The target is an ADF-H domain-containing protein from Dinophyceae.

Target sequence: MAVSGVKVDDTCLEAYTEIKMGKKLRFVLFKIEDKTNIVVERKEEKTDGSTGWDAFVEAVPDAEPRYALIEVDYKTEDGRDQSKLTFVFWSPDDGPVKEKMLYASTKDTIKKKFTGIMKEVQANDKGDLEYKNILELMLRK

Starting minibinder: SEEAEFQRQKARNTAPQLLRIIRYYIRRIIEAIRSGSPGARERFRQAVRDLILVIELLQEVLAQ

Predicted complex (target, then binder):
């Protein structure tokens, strides 16, 4: 299994800069293509009056892993608006063994390219992606 | 050397996720044993096959 040879396509760094600096994107999805490259699969722009969280959850495949960047908007306990650029490793338990192993083995390769990440989330089922659970993680620290 | 240290760090960073996958299939095996339902035998067999594959792939990762 050639899990250690996966490369990060240049478009992934471009998308990272775009979401981090541009403030227009809600989320970016990444996938491993041909077992050799991580590529941008989808970019989704922010929508007025929406956290976009439901759109993100709907966009991840039910049984295939993905990496994602998402700008998570939330309110602090004292009512202040905050945002955190969050790296999500979606590795569904019901996914194929080979894909789960490939993505797990490759995660560090892409994550280390994204130096400004404020939070990392691993999600293994759709319950892990419920907004209340994400909010709890955002409010820690 | 530097490459050897890089490979050790990569293995350390990857191991928790691989162990979580192993634990998931072990849990599937236990649940199938406890279930007793008509589908439990096939779920048991499939979970064992999946665990064997995880171990084989882990051995390949560690051999690099």
């Amino acid at each position: 299994m050639a899990v250690s040879g996966v490369k990060v396509d240049d478009t992934c760094l471009e998308a990272y800069t775009e979401i981090k600096m541009g403030k227009k994107l809600r989320f970016v999805l990444f996938k491993i293509e041909d077992k050799t490259n991580i590529v941008v699969e989808r970019k989704e722009e922010k929508t007025d009056g929406s956290t976009g969280w439901d759109a993100f959850v709907e966009a991840v495949p039910d049984a295939e892993p993905r990496y994602a960047l998402i700008e998570v908007d939330y309110k602090t306990e004292d009512g202040r608006d905050q945002s955190k650029l969050t790296f999500v490793f979606w590795s569904p338990d019901d996914g194929p063994v080979k894909e789960k192993m490939l993505y797990a083995s490759t995660k560090d390769t892409i994550k280390k390219k994204f130096t400004g990440i404020m939070k990392e989330v691993q999600a293994n089922d759709k319950g892990d992606l419920e907004y209340k659970n994400i909010l709890e993680l955002m409010l820690r620290k | 050397s530097e490459e050897a240290e890089f490979q050790r760090q990569k293995a350390r960073n990857t191991a928790p996720q691989l162990l979580r996958i192993i634990r998931y299939y072990i849990r599937r095996i236990i649940e199938a044993i406890r279930s007793g339902s008509p589908g439990a035998r096939e779920r048991f067999r499939q979970a064992v096959r999946d665990l064997i594959l995880v171990i084989e792939l882990l051995q390949e990762v560690l051999a690099q």

Nothing was measured in a lab: every structure and outcome here is a computer prediction.

## Round 1: positions 54, 60 and 64

The binder took three mutations: valine 54 to asparagine, glutamate 60 to isoleucine and glutamine 64 to glutamate. Val54, on its second helix, had rested against target Val97 and Met101, while Glu60 and Gln64 hydrogen-bonded to the backbone of target Met1.

The variant ranked far below the starting design, which remained the baseline. It could not be placed reliably on the target. A polar amide in a greasy contact may have been costly, as may disturbing the hydrogen bonds.

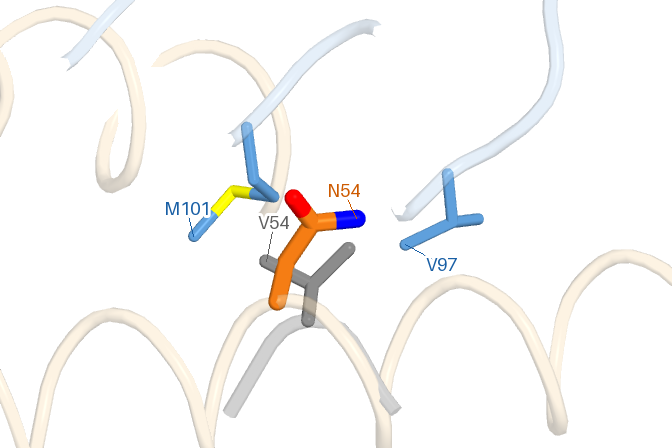
Valine 54 to asparagine, overlaid on the baseline pose, with the old side chain gray, the new one orange and target Val97 and Met101 blue. Throughout, dashed lines are the polar contacts of just the one model drawn; only those that persist from model to model count as bonds in the text.

## Round 2: positions 13 and 18

On the binder's first helix, asparagine 13 went to valine and leucine 18 to valine. Asn13 had hydrogen-bonded to target Asp108, and Leu18 had touched target Met101.

The pair was a large predicted loss and was dropped. No dependable binding pose emerged. Valine's side chain cannot hydrogen-bond, reaches less far than leucine's and suits helices less well, any of which could have contributed.

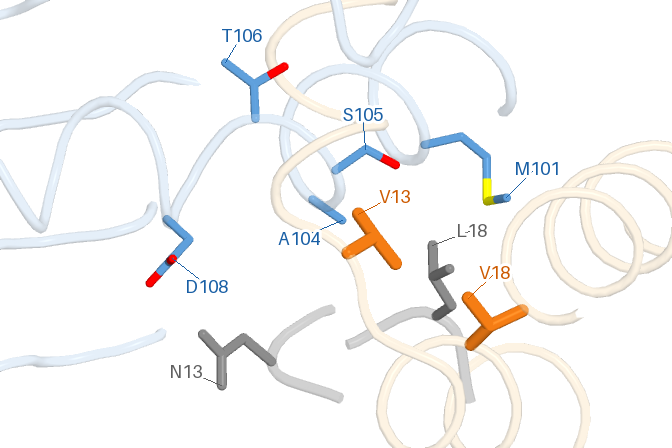
Asparagine 13 and leucine 18 to valine, overlaid on the baseline pose near target Met101 and Asp108.

## Round 3: position 6

Binder phenylalanine 6, which only grazed target Lys112, was changed to tryptophan.

The design ranked about level with the baseline and was not kept. The larger ring settled against Lys112, but binder Thr14 lost contact with target Ser105, so the two effects may have cancelled.

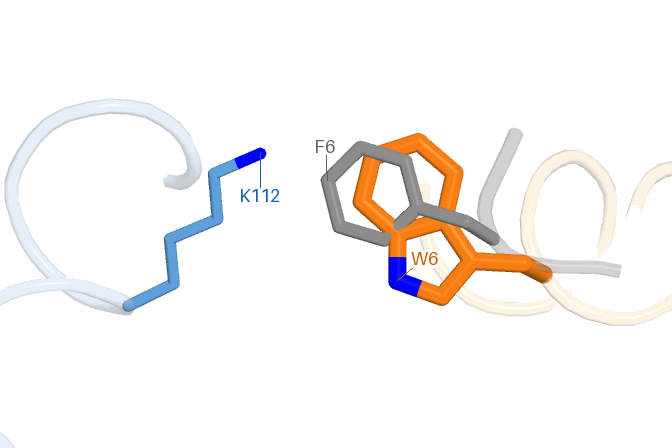
Phenylalanine 6 to tryptophan beside target Lys112, with the old binder overlaid on the new pose.

## Round 4: positions 6 and 25

This round changed binder phenylalanine 6 to leucine and tyrosine 25 to tryptophan. Phe6 had brushed target Lys112, whereas Tyr25 lay against target Val97 and Lys100 and hydrogen-bonded to the lysine.

The variant underperformed badly in silico and was set aside. Its placement was uncertain. Tryptophan is bulkier than tyrosine and lacks its hydroxyl, making position 25 the likelier cause, though it was not tested alone.

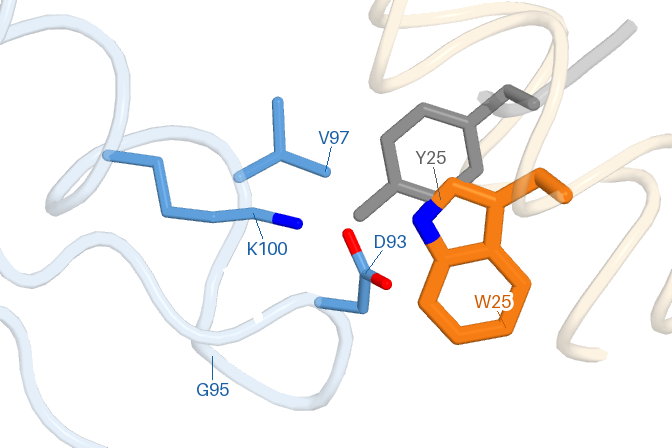
Tyrosine 25 to tryptophan near target Val97 and Lys100.

## Round 5: position 18

Binder leucine 18, in contact with target Met101, was mutated to methionine.

The ranking hardly moved, and leucine stayed. Met18 made the same contact, suggesting that either of these similarly sized hydrophobic side chains could serve.

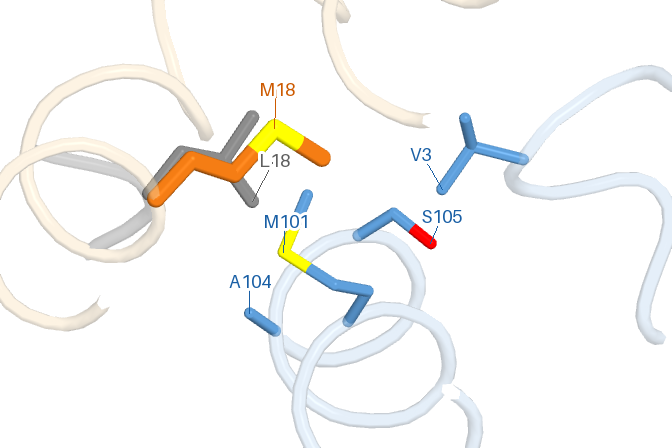
Leucine 18 to methionine beside target Met101.

## Round 6: positions 14 and 60

Binder threonine 14 became serine, and glutamate 60 became lysine. Thr14 had leaned on target Ser105, and Glu60 had hydrogen-bonded to the backbone of target Met1.

The variant scored on a par with the baseline, which stood. Ser14 hydrogen-bonded to the backbone of target Ala104, while Lys60 only skimmed Met1. Either one bond made up for the other, or neither mattered much.

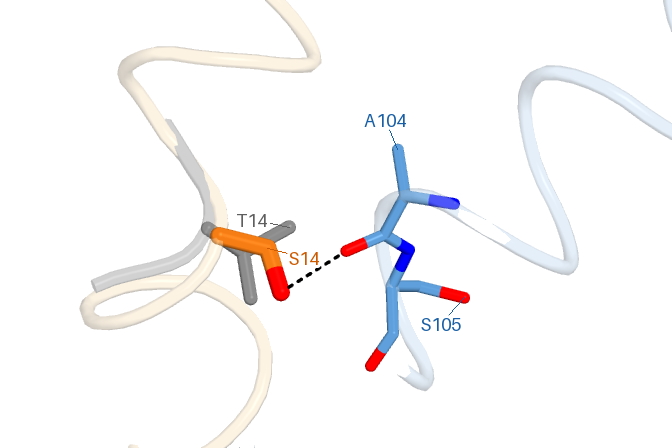
Threonine 14 to serine near target Ala104 and Ser105.

## Round 7: positions 21, 53 and 57

The binder mutations were isoleucine 21 to arginine, leucine 53 to alanine and leucine 57 to lysine. On the target, Ile21 had touched Lys100 and Met101, Leu53 had touched Val97 and Lys98, and Leu57 had touched Met1, Lys98 and Met101.

This design was expected to be a much weaker binder and was discarded. It had no well-defined pose. It probably gave up too much hydrophobic packing while bringing positive charges close to the target's lysines.

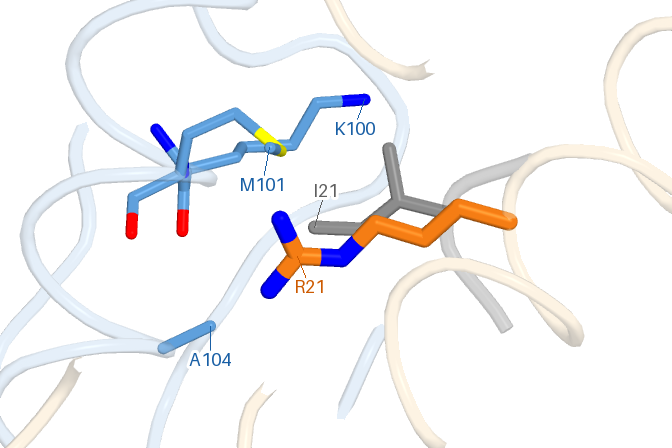
Isoleucine 21 to arginine, overlaid on the baseline pose near target Lys100, Met101 and Ala104.

## Round 8: position 21

Binder isoleucine 21, which sat against target Lys100 and Met101, was changed to methionine.

The mutation was a predicted gain and became part of the baseline. Met21 kept the Lys100 contact but not the one with Met101. Binder Gln17 now reached target Ala104, and binder Arg28 formed a salt bridge with target Asp94, while binder Asn13, Tyr25 and Val54 lost some packing. The flexible, unbranched methionine may have let the helix settle more comfortably.

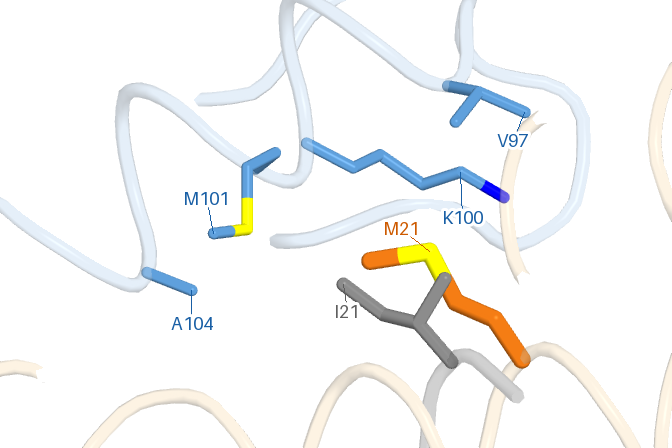
Isoleucine 21 to methionine among target Val97, Lys100, Met101 and Ala104.

## Round 9: position 14

Binder threonine 14 was mutated to isoleucine. In the new baseline it touched target Met101, Ala104 and Ser105.

The variant ranked lower, so threonine was retained. Ile14 touched the same residues, and binder Gln64 added packing against target Met1. These contacts do not explain the decline.

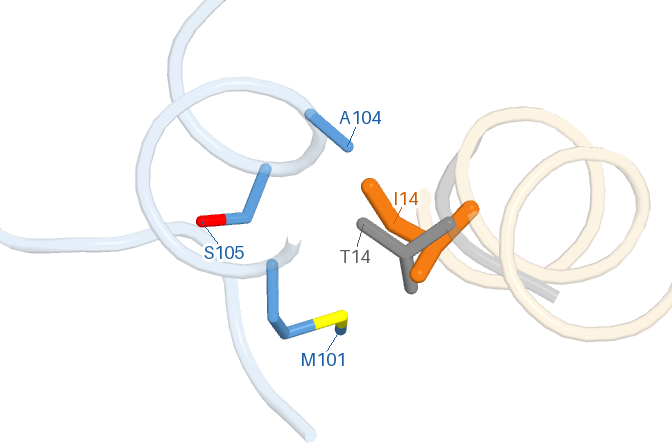
Threonine 14 to isoleucine beside target Met101, Ala104 and Ser105.

## Round 10: positions 17 and 28

Binder glutamine 17 went to aspartate, and arginine 28 to lysine. Gln17 had rested on target Ala104 and hydrogen-bonded to target Gln122, while Arg28 paired with target Asp94.

The design outperformed the baseline by a wide margin in silico and replaced it. Asp17 preserved both contacts and added a salt bridge to target Lys107, whereas Lys28 made no lasting contact. Binder Leu53 and Val54 shifted from target Val97 toward Met101, which binder Leu18 left. The new charge pair is a plausible reason for the gain, but neither mutation was tried alone.

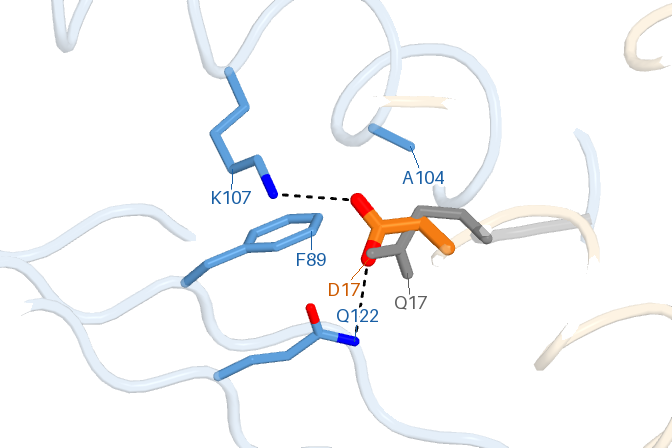
Glutamine 17 to aspartate near target Ala104, Lys107 and Gln122.

## Round 11: positions 14, 16 and 59

This round changed binder threonine 14 to isoleucine, proline 16 to arginine and glutamine 59 to arginine. Thr14 had touched target Ala104, and the other two had no persistent target contact.

The variant scored above the baseline, and all three mutations were carried forward. Ile14 lay against target Ser105, and neither arginine engaged the target. Binder Glu3 gained a salt bridge to target Lys112, while binder Leu53 left target Met101. Since Ile14 alone had been a predicted loss in an earlier background, one possibility is that removing proline steadied the first helix.

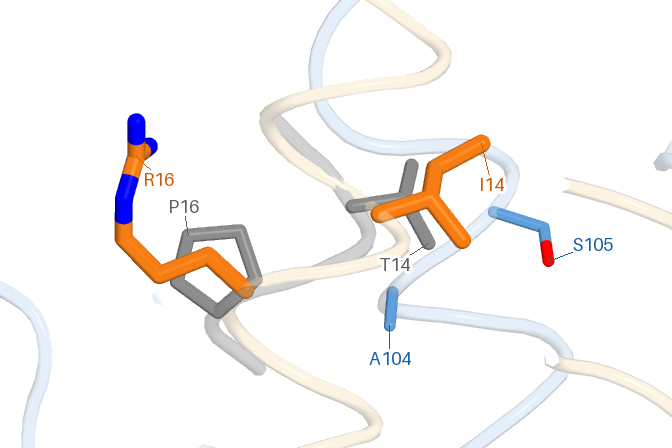
Threonine 14 to isoleucine and proline 16 to arginine, shown with target Ala104 and Ser105.

## Round 12: positions 53 and 54

Binder leucine 53 became glutamate, and valine 54 became aspartate. They had been in contact with target Lys98 and Met101, respectively.

A large predicted loss followed, and the baseline was unchanged. No trustworthy pose was found. Despite the nearby lysine, this patch seems to favor nonpolar partners, as carboxylates are costly to shield from water.

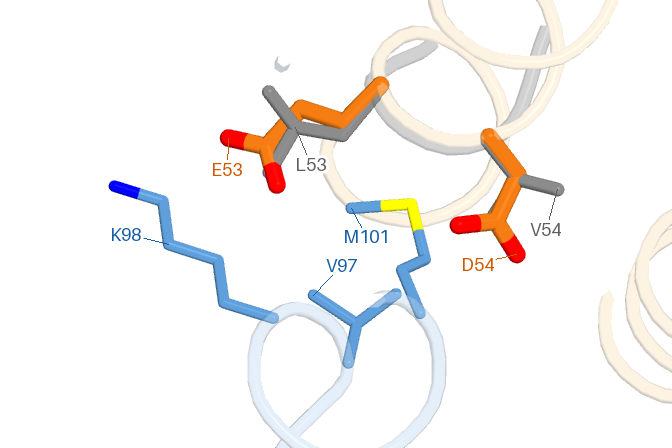
Leucine 53 to glutamate and valine 54 to aspartate, overlaid on the baseline pose near target Val97, Lys98 and Met101.

## Round 13: positions 13 and 50

The binder mutations were asparagine 13 to glutamine and aspartate 50 to asparagine. Asn13 had hydrogen-bonded to target Asp108, and Asp50 had touched target Val97.

The pair scored below the baseline and was not adopted. Asn50 kept its contact, but Gln13 lost the hydrogen bond and merely brushed target Lys107 and Gln122. Binder Lys10 moved from target Asp108 and Thr109 to Ser105, and binder Glu3 lost its salt bridge. The longer amide may have fitted poorly beside Asp108.

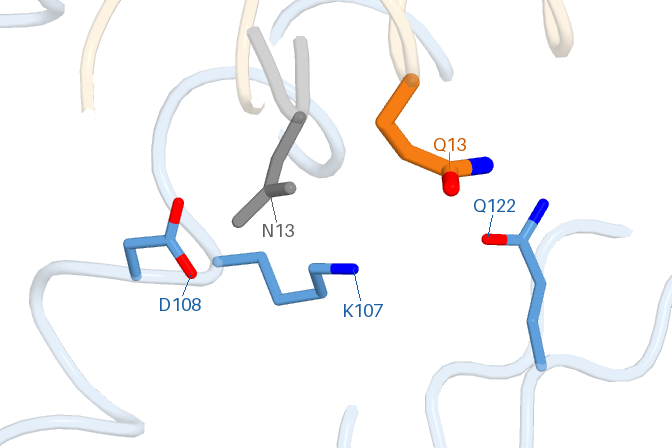
Asparagine 13 to glutamine near target Lys107, Asp108 and Gln122.

## Round 14: position 10

Binder lysine 10, which lay against target Asp108 and hydrogen-bonded to target Thr109, was changed to glutamine.

There was no appreciable predicted change, so lysine stayed. Gln10 still touched Asp108 and traded the hydrogen bond for contact with target Val3. A positive charge appeared to be optional here.

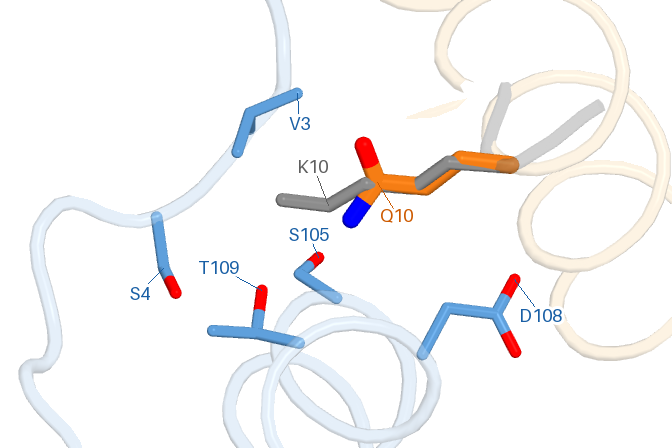
Lysine 10 to glutamine near target Val3, Asp108 and Thr109.

## Round 15: positions 17 and 54

Binder aspartate 17 went to glycine, and valine 54 to tyrosine. In this baseline, Asp17 touched target Ala104 and hydrogen-bonded to target Gln122, while Val54 touched target Met101.

The variant was expected to be a far weaker binder and was dropped. Its position on the target was unresolved. Glycine removes a side chain and tends to loosen helices, and tyrosine may have been too large for valine's space.

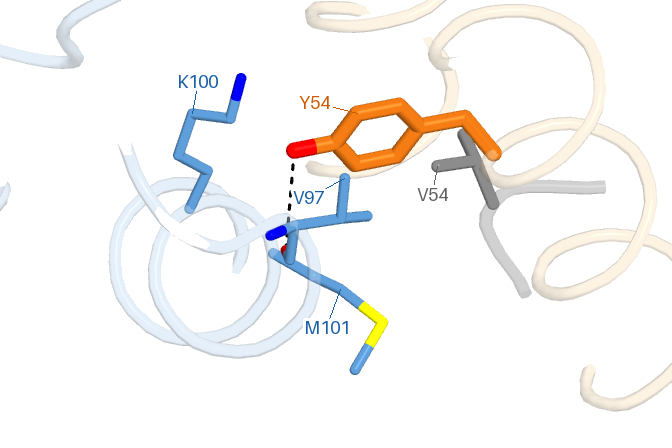
Valine 54 to tyrosine near target Val97, Lys100 and Met101.

## Round 16: positions 25 and 53

Binder tyrosine 25 was mutated to histidine, and leucine 53 to lysine. Tyr25 had rested on target Val97 and hydrogen-bonded to target Lys100, and Leu53 had touched target Lys98.

The design ranked much lower, leaving the baseline in place. His25 lost the hydrogen bond and scarcely reached Val97, and Lys53 moved from Lys98 to Val97. Binder Glu3, Lys10 and Asn13 also lost their polar contacts. Histidine's shorter reach and repulsion between the lysines may have shifted the whole binder.

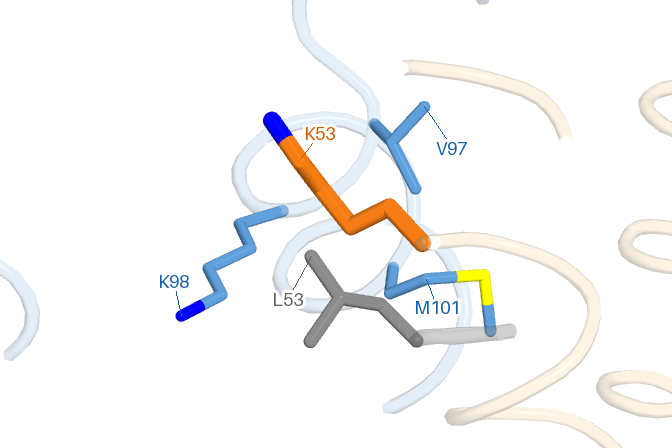
Leucine 53 to lysine near target Val97, Lys98 and Met101.

## Round 17: position 6

Binder phenylalanine 6, now resting against target Asp108 and Lys112, was again changed to tryptophan.

The two designs ranked about equally, and phenylalanine was kept. Trp6 touched the same residues, while binder Lys10 lost its packing against Asp108. The extra ring area apparently offered no net benefit.

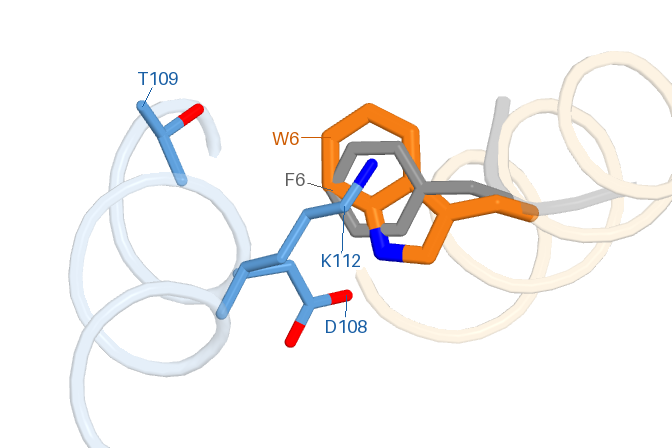
Phenylalanine 6 to tryptophan near target Asp108, Thr109 and Lys112.

## Round 18: positions 13 and 25

Binder asparagine 13 became arginine, and tyrosine 25 became leucine. Asn13 had hydrogen-bonded to target Asp108, while Tyr25 touched target Val97 and hydrogen-bonded to target Lys100.

The variant underperformed heavily in silico and was not kept. Arg13 formed a salt bridge with Asp108 but came close to the like charge of target Lys107, and Leu25 had no stable target contact. Binder Glu3 lost its salt bridge, and binder Lys10 slid to target Ser105. Repulsion and the missing tyrosine probably outweighed the new charge pair.

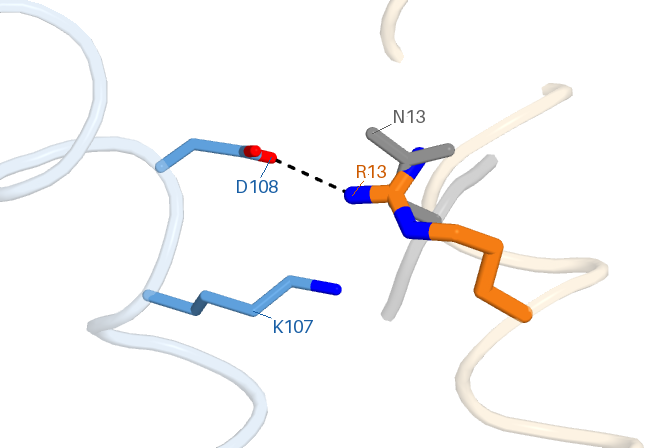
Asparagine 13 to arginine near target Lys107 and Asp108.

## What the target wants

The best design came from round 11 and ranked far above the start, with a confidently predicted interface. It carried Ile14, Arg16, Asp17, Met21, Lys28 and Arg59.

Final minibinder: SEEAEFQRQKARNIARDLLRMIRYYIRKIIEAIRSGSPGARERFRQAVRDLILVIELLREVLAQ

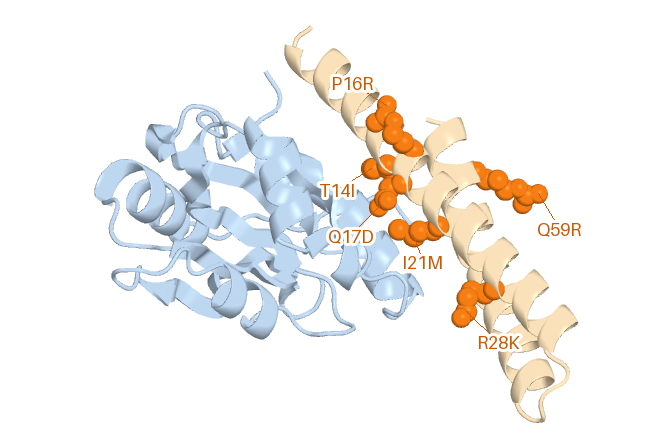
The final complex, with the target pale blue, the binder pale orange and the side chains that differ from the start as orange spheres.

The predictions favor nonpolar side chains over target Val97, Lys98, Lys100 and Met101: methionine at binder position 21, leucine at 53 and 57, and a compact valine at 54. They also favor binder Tyr25, which combines packing on target Val97 with a hydrogen bond to Lys100.

Around this center, they favor short polar residues, with binder Asn13 facing target Asp108 and binder Asp17 facing target Gln122, although the salt bridge from Asp17 to target Lys107 did not persist. Binder Arg20 and Tyr24 met target Asp93, Asp94 and Asn124, but were never varied. Binder positions 6, 10 and 18 tolerated conservative changes, and the effect of position 14 remained ambiguous.

The predictions argue against charges in the hydrophobic center, polar or bulky residues at binder position 54, and replacing binder Asn13 or Tyr25. Those warnings all rest on combined mutations, so the share owed to each position is an inference.